# Side-chain changes in a minibinder against an AraC effector-binding domain

The target was an AraC effector-binding domain-containing protein from an unclassified Methylibium.

Target sequence: MDDVTILQFPATRVAYLRHVGPYGSPAISQTWLRFSAWAAQRGLFQPDRRVLGAAQDRPPFTAPEQCRYDCCVEVDAAFQPEADVAVQVLPGGPYACVRYSGAGIAALHQAWSRLFREWLPASGRQATDGPALEWYDRPMEIDVKTGYLTCLLCVPLQAM

Starting binder sequence: METKEELLEEIKKFVKELKEVKKSEDEEGYDEKMFKLIVKLIYLAYAAQKKGVGEEFYEIIKEI

Predicted starting complex, target first:
């Protein structure tokens, strides 16, 4: 994990659809599909709006079947919740961020594991209870033929 | 994607591909195929906004 950078994020108001169950479950992909179609139909995927996955819990402190993963898109103050899609504010503050670039869901999961199991213990920093974020900050760099994508993996940090 | 017409055709192909993959939920490789389609949907939504075909995009993806 060679290029971890600590960035300051603003608090971010998001519309979200929640999946409850083990992280790494294939069912999270189905939740992303439902959410992405819903958001796309409403024009919410704009260049100045963040699209994020938010892992709200920390196994083993939360049982895997109770873990919450939120598919999120940034919304303005006028947005109203509808059906299964609710609103929350993702915390601002310092985040340890590393860029993931690759294809395939397994490689993404391995990058998360290295950040939590290798970088964080060696860093001398501690995570907060806030969500760990997958920030899809460069959607136009997605290669639709191969599934190649790039995103920022972000762990919220306690103040020093 | 160079033109509006090419982008709209790609969006239509995406909807057809998604419907086919959904029929095969129990087949090997389903999770990887679905992941690729999700990232493709995100890309197409942004591309449609940039090309000024957002309304056409919304009409096409309603079939999902």
């Amino acid at each position: 994990m060679d290029d971890v950078t600590i960035l300051q994020f603003p608090a971010t108001r998001v519309a979200y659809l929640r999946h409850v169950g083990p992280y790494g479950s294939p069912a999270i992909s189905q939740t992303w599909l439902r959410f992405s179609a819903w958001a796309a139909q409403r024009g919410l995927f704009q260049p100045d709006r963040r699209v994020l996955g938010a892992a709200q819990d920390r196994p083993p402190f939360t049982a895997p079947e109770q873990c919450r993963y939120d598919c999120c898109v940034e919304v303005d103050a006028a947005f109203q919740p509808e059906a299964d899609v609710a609103v929350q504010v993702l915390p601002g503050g310092p985040y340890a961020c590393v860029r993931y670039s690759g294809a395939g869901i397994a490689a993404l999961h391995q990058a998360w594991s290295r950040l939590f199991r290798e970088w964080l213990p060696a860093s001398g920093r501690q995570a907060t209870d806030g969500p760990a974020l997958e920030w899809y900050d460069r959607p136009m760099e997605i290669d639709v033929k191969t599934g190649y994508l790039t995103c920022l993996l972000c762990v919220p940090l306690q103040a020093m | 994607m160079e033109t509006k017409e090419e982008l709209l055709e790609e969006i239509k192909k995406f909807v057809k591909e998604l419907k086919e993959v959904k029929k095969s939920e129990d087949e090997e490789g389903y999770d990887e195929k679905m992941f690729k389609l999700i990232v493709k949907l995100i890309y197409l939504a942004y591309a449609a906004q940039k090309k000024g075909v957002g309304e056409e995009f919304y009409e096409i993806i309603k079939e999902i």

All structures and binding effects described here were computed, and only experiment could confirm them.

## Gln36, Val40 and Arg49

The first variant put glutamine in place of the binder's Lys36, valine in place of Lys40 and arginine in place of Gln49. In the model, it bound less well than the parent sequence.

The two lysines, both on the second helix, had rested against the target's Gly147 and Val144, while Gln49 only grazed the target. The variant could not be placed reliably, so the loss could not be traced to any one change.

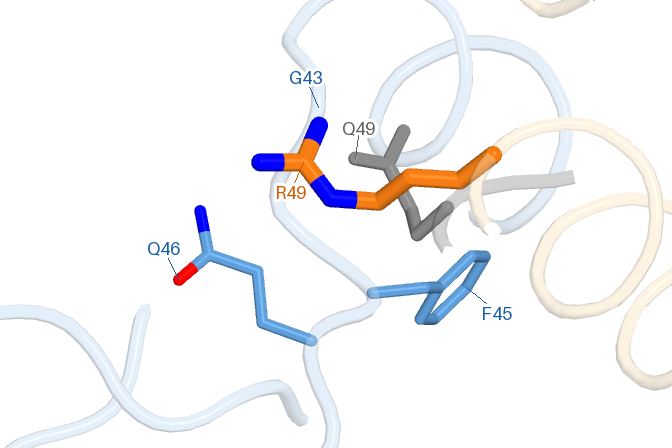
Arginine (orange) in place of the binder's Gln49 (gray), with the target's Gly43, Phe45 and Gln46 in blue. Only one of the repeated predictions is pictured each time, with dashes for its possible hydrogen bonds; only those that persist from model to model count as bonds in the text.

## Val31 and Leu35

Valine in place of the binder's Asp31, with leucine in place of Phe35, probably made no difference to predicted binding, and the parent sequence was kept.

Valine met the target's Pro26 as aspartate had. Phe35 had reached the target's Gly104, Ile105, Leu108 and Leu149, but the smaller leucine retained only Leu149. New contacts with the target's Phe45 and Met140 may have offset this and other losses.

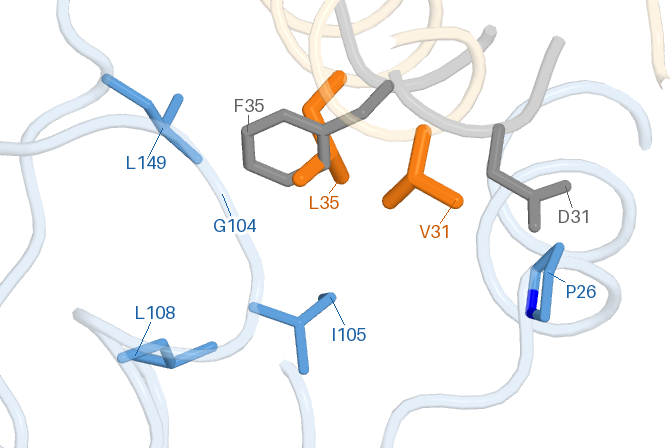
Leucine in place of Phe35 and valine in place of Asp31, with the target's Pro26, Gly104, Ile105, Leu108 and Leu149.

## Tyr35 and Phe43

Carrying tyrosine in place of Phe35 and phenylalanine in place of Tyr43, the binder was predicted to be weaker than the parent sequence.

No dependable bound structure emerged. The added hydroxyl at binder position 35 may have been costly to bury among the target's Ile105, Leu108 and Leu149. However, Tyr43, which had lain against the target's Met140, Ile142 and Val144, lost its hydroxyl at the same time.

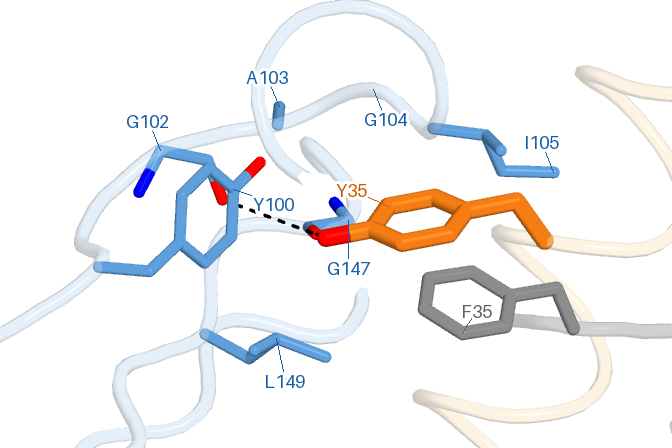
Tyrosine in place of Phe35, with target residues including Tyr100, Gly104, Ile105 and Leu149.

## Ile34, Ala38 and Asn58

With isoleucine in place of the binder's Met34, alanine in place of Ile38 and asparagine in place of Tyr58, the modelled hold on the target tightened. This variant became the parent sequence.

Met34 had scarcely reached the target, whereas isoleucine packed against its Pro26, Ser29, Gln30 and Leu33. Ala38 kept the target's Ser29 and Leu33 but gave up Trp32. On the third helix, Asn58 retained only the target's Gln41, losing tyrosine's hydrogen bond to the Gly43 backbone. The binder's Phe14 and Leu41 also gained contact with the target's Leu33, suggesting that the changes together let the helices settle closer.

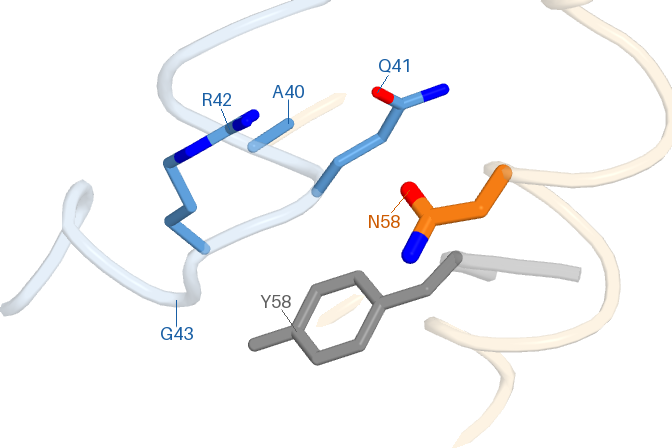
Asparagine in place of Tyr58, with the target's Ala40, Gln41, Arg42 and Gly43.

## Ile37 and Leu40

Isoleucine in place of the binder's Leu37, with leucine in place of Lys40, counted as a loss for predicted binding and was set aside.

Binder position 37 still only brushed the target's Leu33, and position 40 still met Val144. Elsewhere, contacts with the target's Pro26 and Gly104 were lost while others formed. These exchanges did not clearly explain the decline.

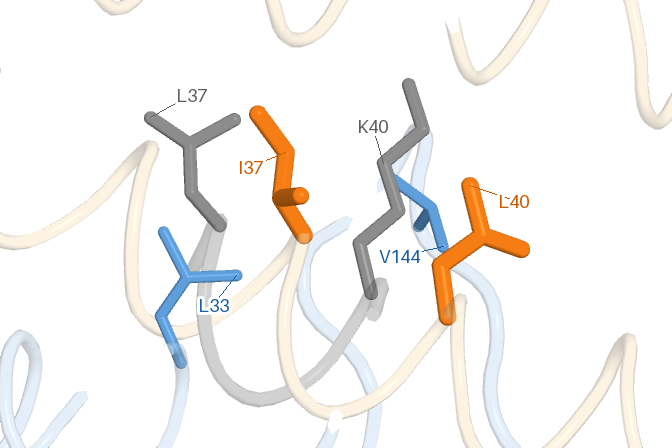
Leucine in place of Lys40 and isoleucine in place of Leu37, with the target's Leu33 and Val144.

## Val14 and Trp46

In the model, valine in place of the binder's Phe14 and tryptophan in place of Tyr46 appeared to weaken binding, so the parent sequence stood.

The short valine lost the first-helix contact that Phe14 had made with the target's Leu33. Tryptophan kept the target's Phe45 and Pro139 but traded Val51 for Gln46 and Pro47. Its larger ring may have shifted the helix, since the binder's Phe35 also exchanged the target's Gly104 and Leu108 for Trp32.

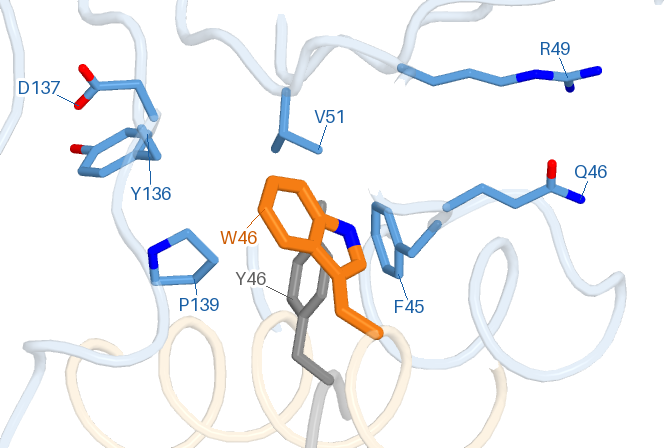
Tryptophan in place of Tyr46, with target residues including Phe45, Gln46, Val51 and Pro139.

## Gln42 and Arg49

Glutamine in place of the binder's Ile42, with arginine in place of Gln49, gave a probable improvement in predicted binding. Both changes were carried forward.

Ile42 had touched the target's Ile142. Glutamine instead lay against the target's Phe45 and hydrogen-bonded to Ser36, a partner that a hydrocarbon side chain cannot satisfy. Arg49 exchanged a hydrogen bond to the target's Gln46 for bonds to the backbone of Ala40 and Gln41, near a helix end where carbonyls are often free. The binder's Phe35 also gained the target's Trp32 and Tyr136. Arginine alone was therefore an unlikely cause of the first variant's decline.

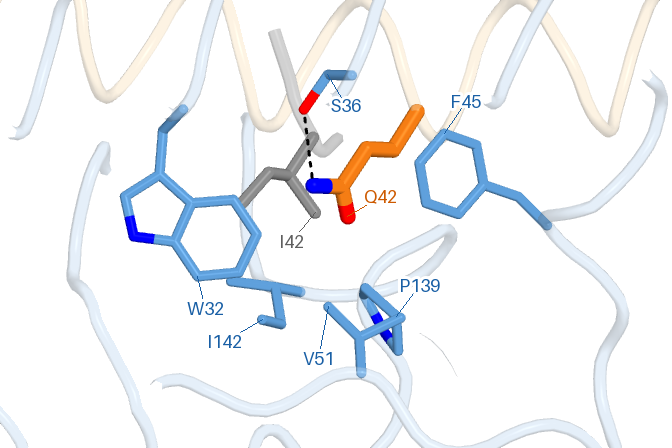
Glutamine in place of Ile42, with target residues including Trp32, Ser36, Phe45 and Ile142.

## Met18 and Glu31

Carrying methionine in place of Leu18 and glutamate in place of Asp31, the binder was expected to bind more weakly than the parent sequence, which was retained.

Methionine met the target's Leu33 as leucine had. Glutamate kept the contact with the target's Pro26 and the backbone hydrogen bond to Ser29, and also reached Ile105. That extra contact may have been a liability, since it brought a charged side chain against a nonpolar one.

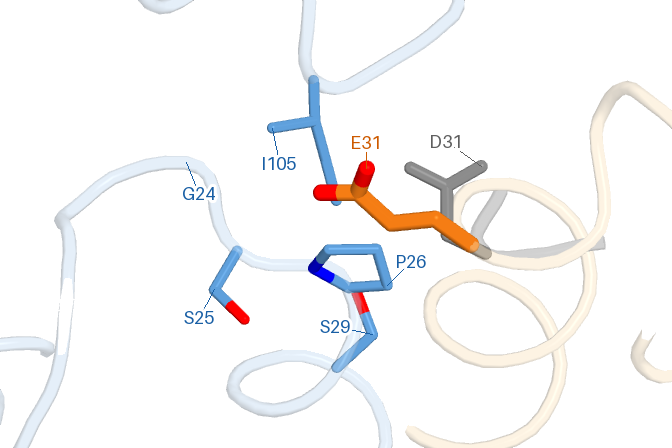
Glutamate in place of Asp31, with target residues including Pro26, Ser29 and Ile105.

## Gly31

With glycine in place of the binder's Asp31, the computed grip on the target tightened, and the variant became the parent sequence.

Glycine gave up the target's Pro26 but preserved the hydrogen bond to Ser29, which required only backbone. The binder's Val39 gained the target's Met140 and Leu149. Because this change was made alone, the benefit belonged to it. Removing the side chain may have relieved both crowding and an awkwardly placed charge, consistent with the results for the valine and glutamate variants.

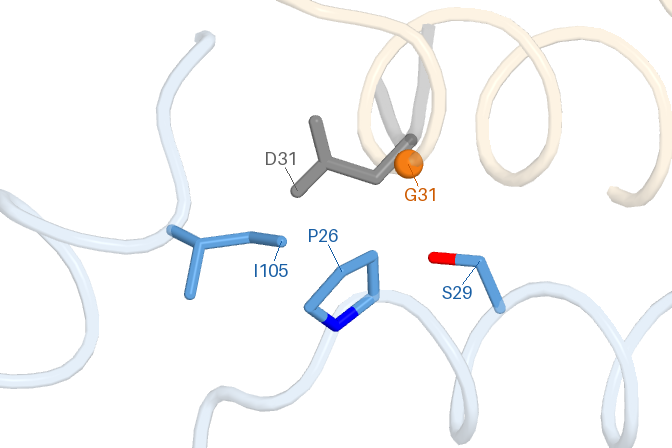
Glycine in place of Asp31, with the target's Pro26, Ser29 and Ile105.

## Lys43

Lysine in place of the binder's Tyr43 was judged neutral for predicted binding and was not adopted.

By this stage the tyrosine only skimmed the target's Met140, and lysine made similarly faint contact with Met140 and Ile142. There was apparently little aromatic packing to lose.

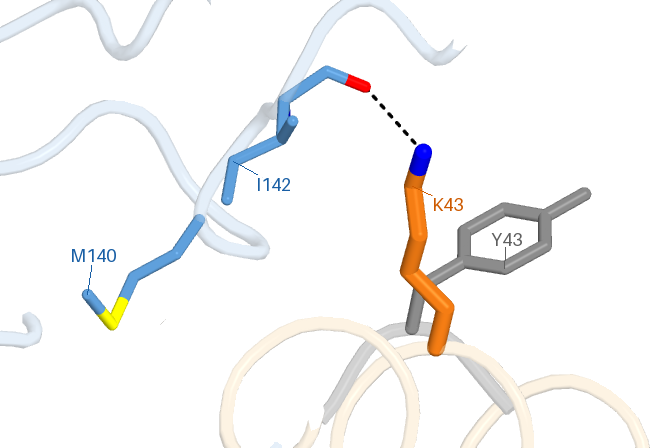
Lysine in place of Tyr43, with the target's Met140 and Ile142.

## Tyr18 and Thr45

In the model, tyrosine in place of the binder's Leu18 and threonine in place of Ala45 left binding far weaker. The parent sequence was kept.

Tyrosine still met the target's Leu33, and threonine added the target's Phe45 to the existing contact with Ala40. However, the binder's Phe35 lost the target's Trp32 and Tyr136, and Val39 lost Met140. Either enlarged side chain could have levered the second helix out of position.

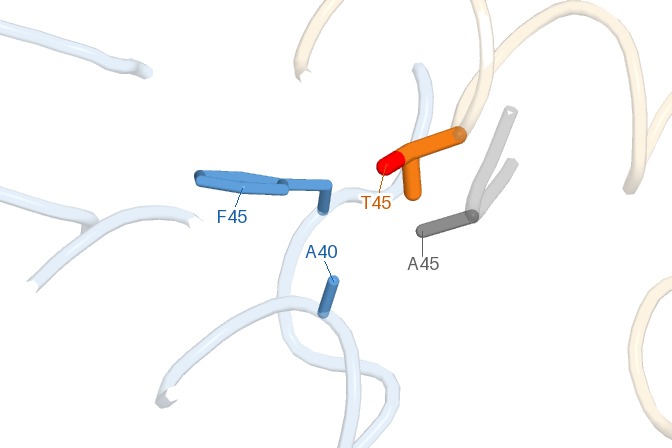
Threonine in place of Ala45, with the target's Ala40 and Phe45.

## Asp32 and Ala37

Aspartate in place of the binder's Glu32, with alanine in place of Leu37, was a probable gain in the calculations, and both entered the parent sequence.

Glutamate had only grazed the target's Ala103 and Gly104. The shorter aspartate packed against Gly104 and hydrogen-bonded to the backbone of the target's Ile105, a role well suited to a compact carboxylate. Ala37 touched the target's Leu33 lightly, where leucine had made no consistent contact. The new bond was the likelier explanation, although neither change was tried alone.

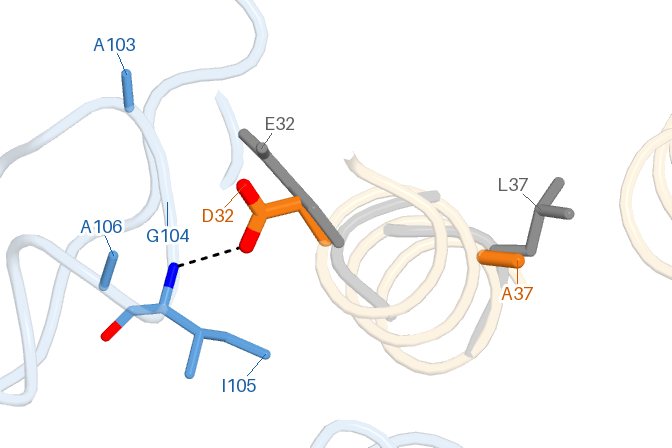
Aspartate in place of Glu32 and alanine in place of Leu37, with the target's Ala103, Gly104, Ile105 and Ala106.

## Phe32, Trp34 and Phe45

Carrying phenylalanine in place of Asp32, tryptophan in place of Ile34 and phenylalanine in place of Ala45, the binder was predicted to be far weaker than the parent sequence, which remained unchanged.

The model found no trustworthy placement. Phenylalanine could not reproduce aspartate's hydrogen bond to the target's Ile105, and the other rings may have been too large for the spaces beside its Leu33 and Ala40.

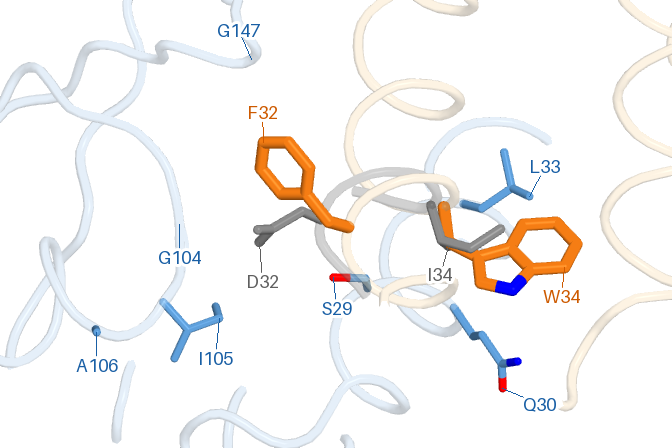
Phenylalanine in place of Asp32 and tryptophan in place of Ile34, with target residues including Ser29, Gln30, Leu33, Gly104 and Ile105.

## Lys43 with Asp32 and Ala37 present

With lysine in place of the binder's Tyr43, now in the newer parent sequence, the modelled hold was essentially unchanged. Tyrosine stayed.

Both side chains brushed the target's Met140, and lysine also grazed Pro139. The position again appeared peripheral.

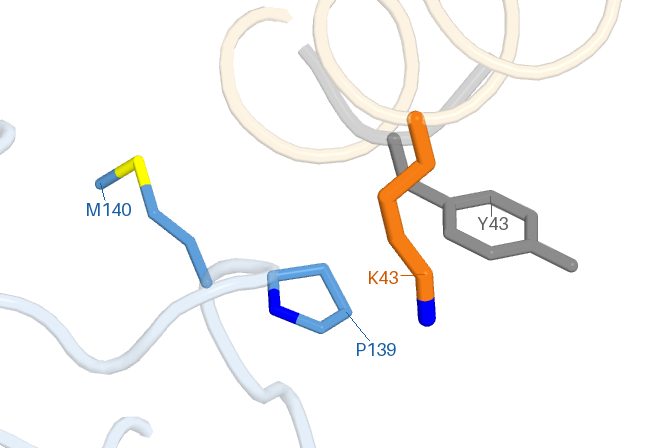
Lysine in place of Tyr43, with the target's Pro139 and Met140.

## Ile39

Isoleucine in place of the binder's Val39 amounted to a neutral change in predicted binding, and valine was retained.

Isoleucine kept the contact with the target's Ile142 and extended to Met140. This nonpolar patch seemed to have room for an extra carbon without rewarding it.

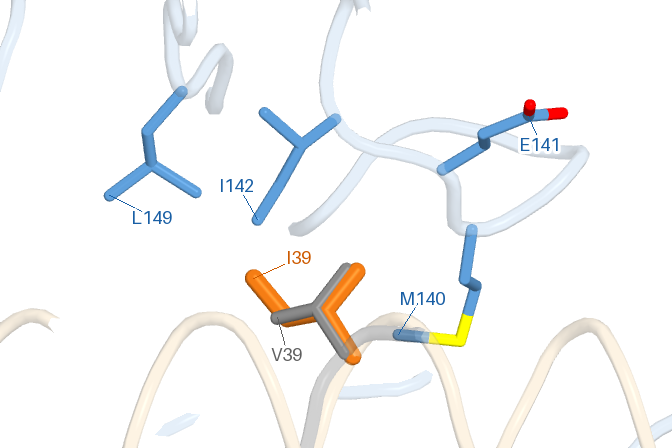
Isoleucine in place of Val39, with the target's Met140, Glu141, Ile142 and Leu149.

## Pro25 and Gln36

In the model, proline in place of the binder's Glu25 and glutamine in place of Lys36 left binding no better or worse. Neither was carried forward.

Proline removed a hydrogen bond from the binder's loop to the target's Gln30. Glutamine lay against the target's Gly147, giving up lysine's contact with Ile142 and its bond to the Ala103 backbone. Those bonds may have been worth little, as is common where water competes for the same partners.

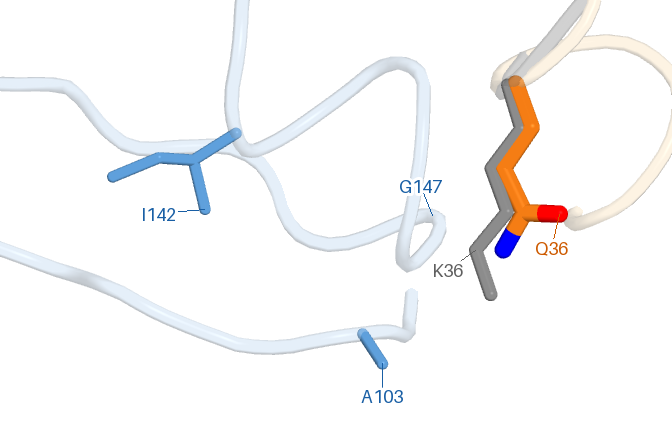
Glutamine in place of Lys36, with the target's Ala103, Ile142 and Gly147.

## The resulting binder and the target's preferences

The best design carried Gly31, Asp32, Ile34, Ala37, Ala38, Gln42, Arg49 and Asn58. It was predicted to bind far better than the starting binder, with a confidently modelled interface.

Final binder sequence: METKEELLEEIKKFVKELKEVKKSEDEEGYGDKIFKAAVKLQYLAYAARKKGVGEEFNEIIKEI

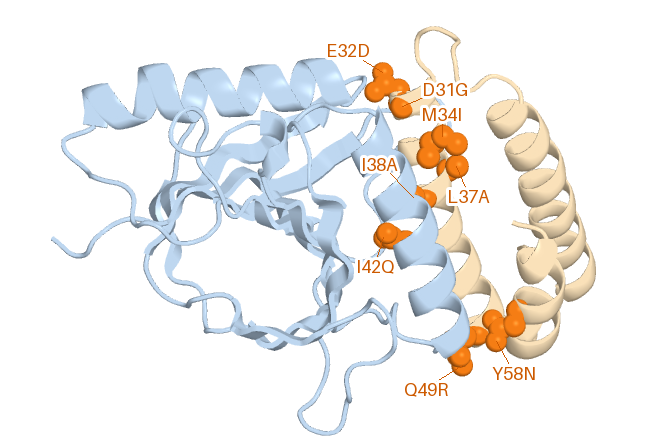
The final complex, with the target in pale blue, the binder in pale orange and the side chains that differ from the start as orange spheres.

The predictions favored a closely seated second helix with a nonpolar center. The binder's Phe35 lay against the target's Trp32, Tyr136 and Leu149, Ile34 and Ala38 covered Leu33, and Val39 met Ile142. Small residues suited binder positions 31, 38 and 45, although only the benefit of Gly31 was isolated.

Around that center, the predictions favored polar groups with specific partners: the binder's Asp32 at the target's Ile105 backbone, Gln42 at Ser36 and Asn58 at the Gln41 backbone. Arg49 rested on the target's Gly43, although its earlier hydrogen bonds were absent from the final model. Binder positions 25, 36, 39 and 43 tolerated substitution.

The clearest thing to avoid was added bulk, since both of the steepest predicted losses enlarged the binder's Ala45 along with other residues. Variants that replaced Lys40, or introduced Glu31, Tyr35 or Trp46, were also disfavored, though always in combination with other changes.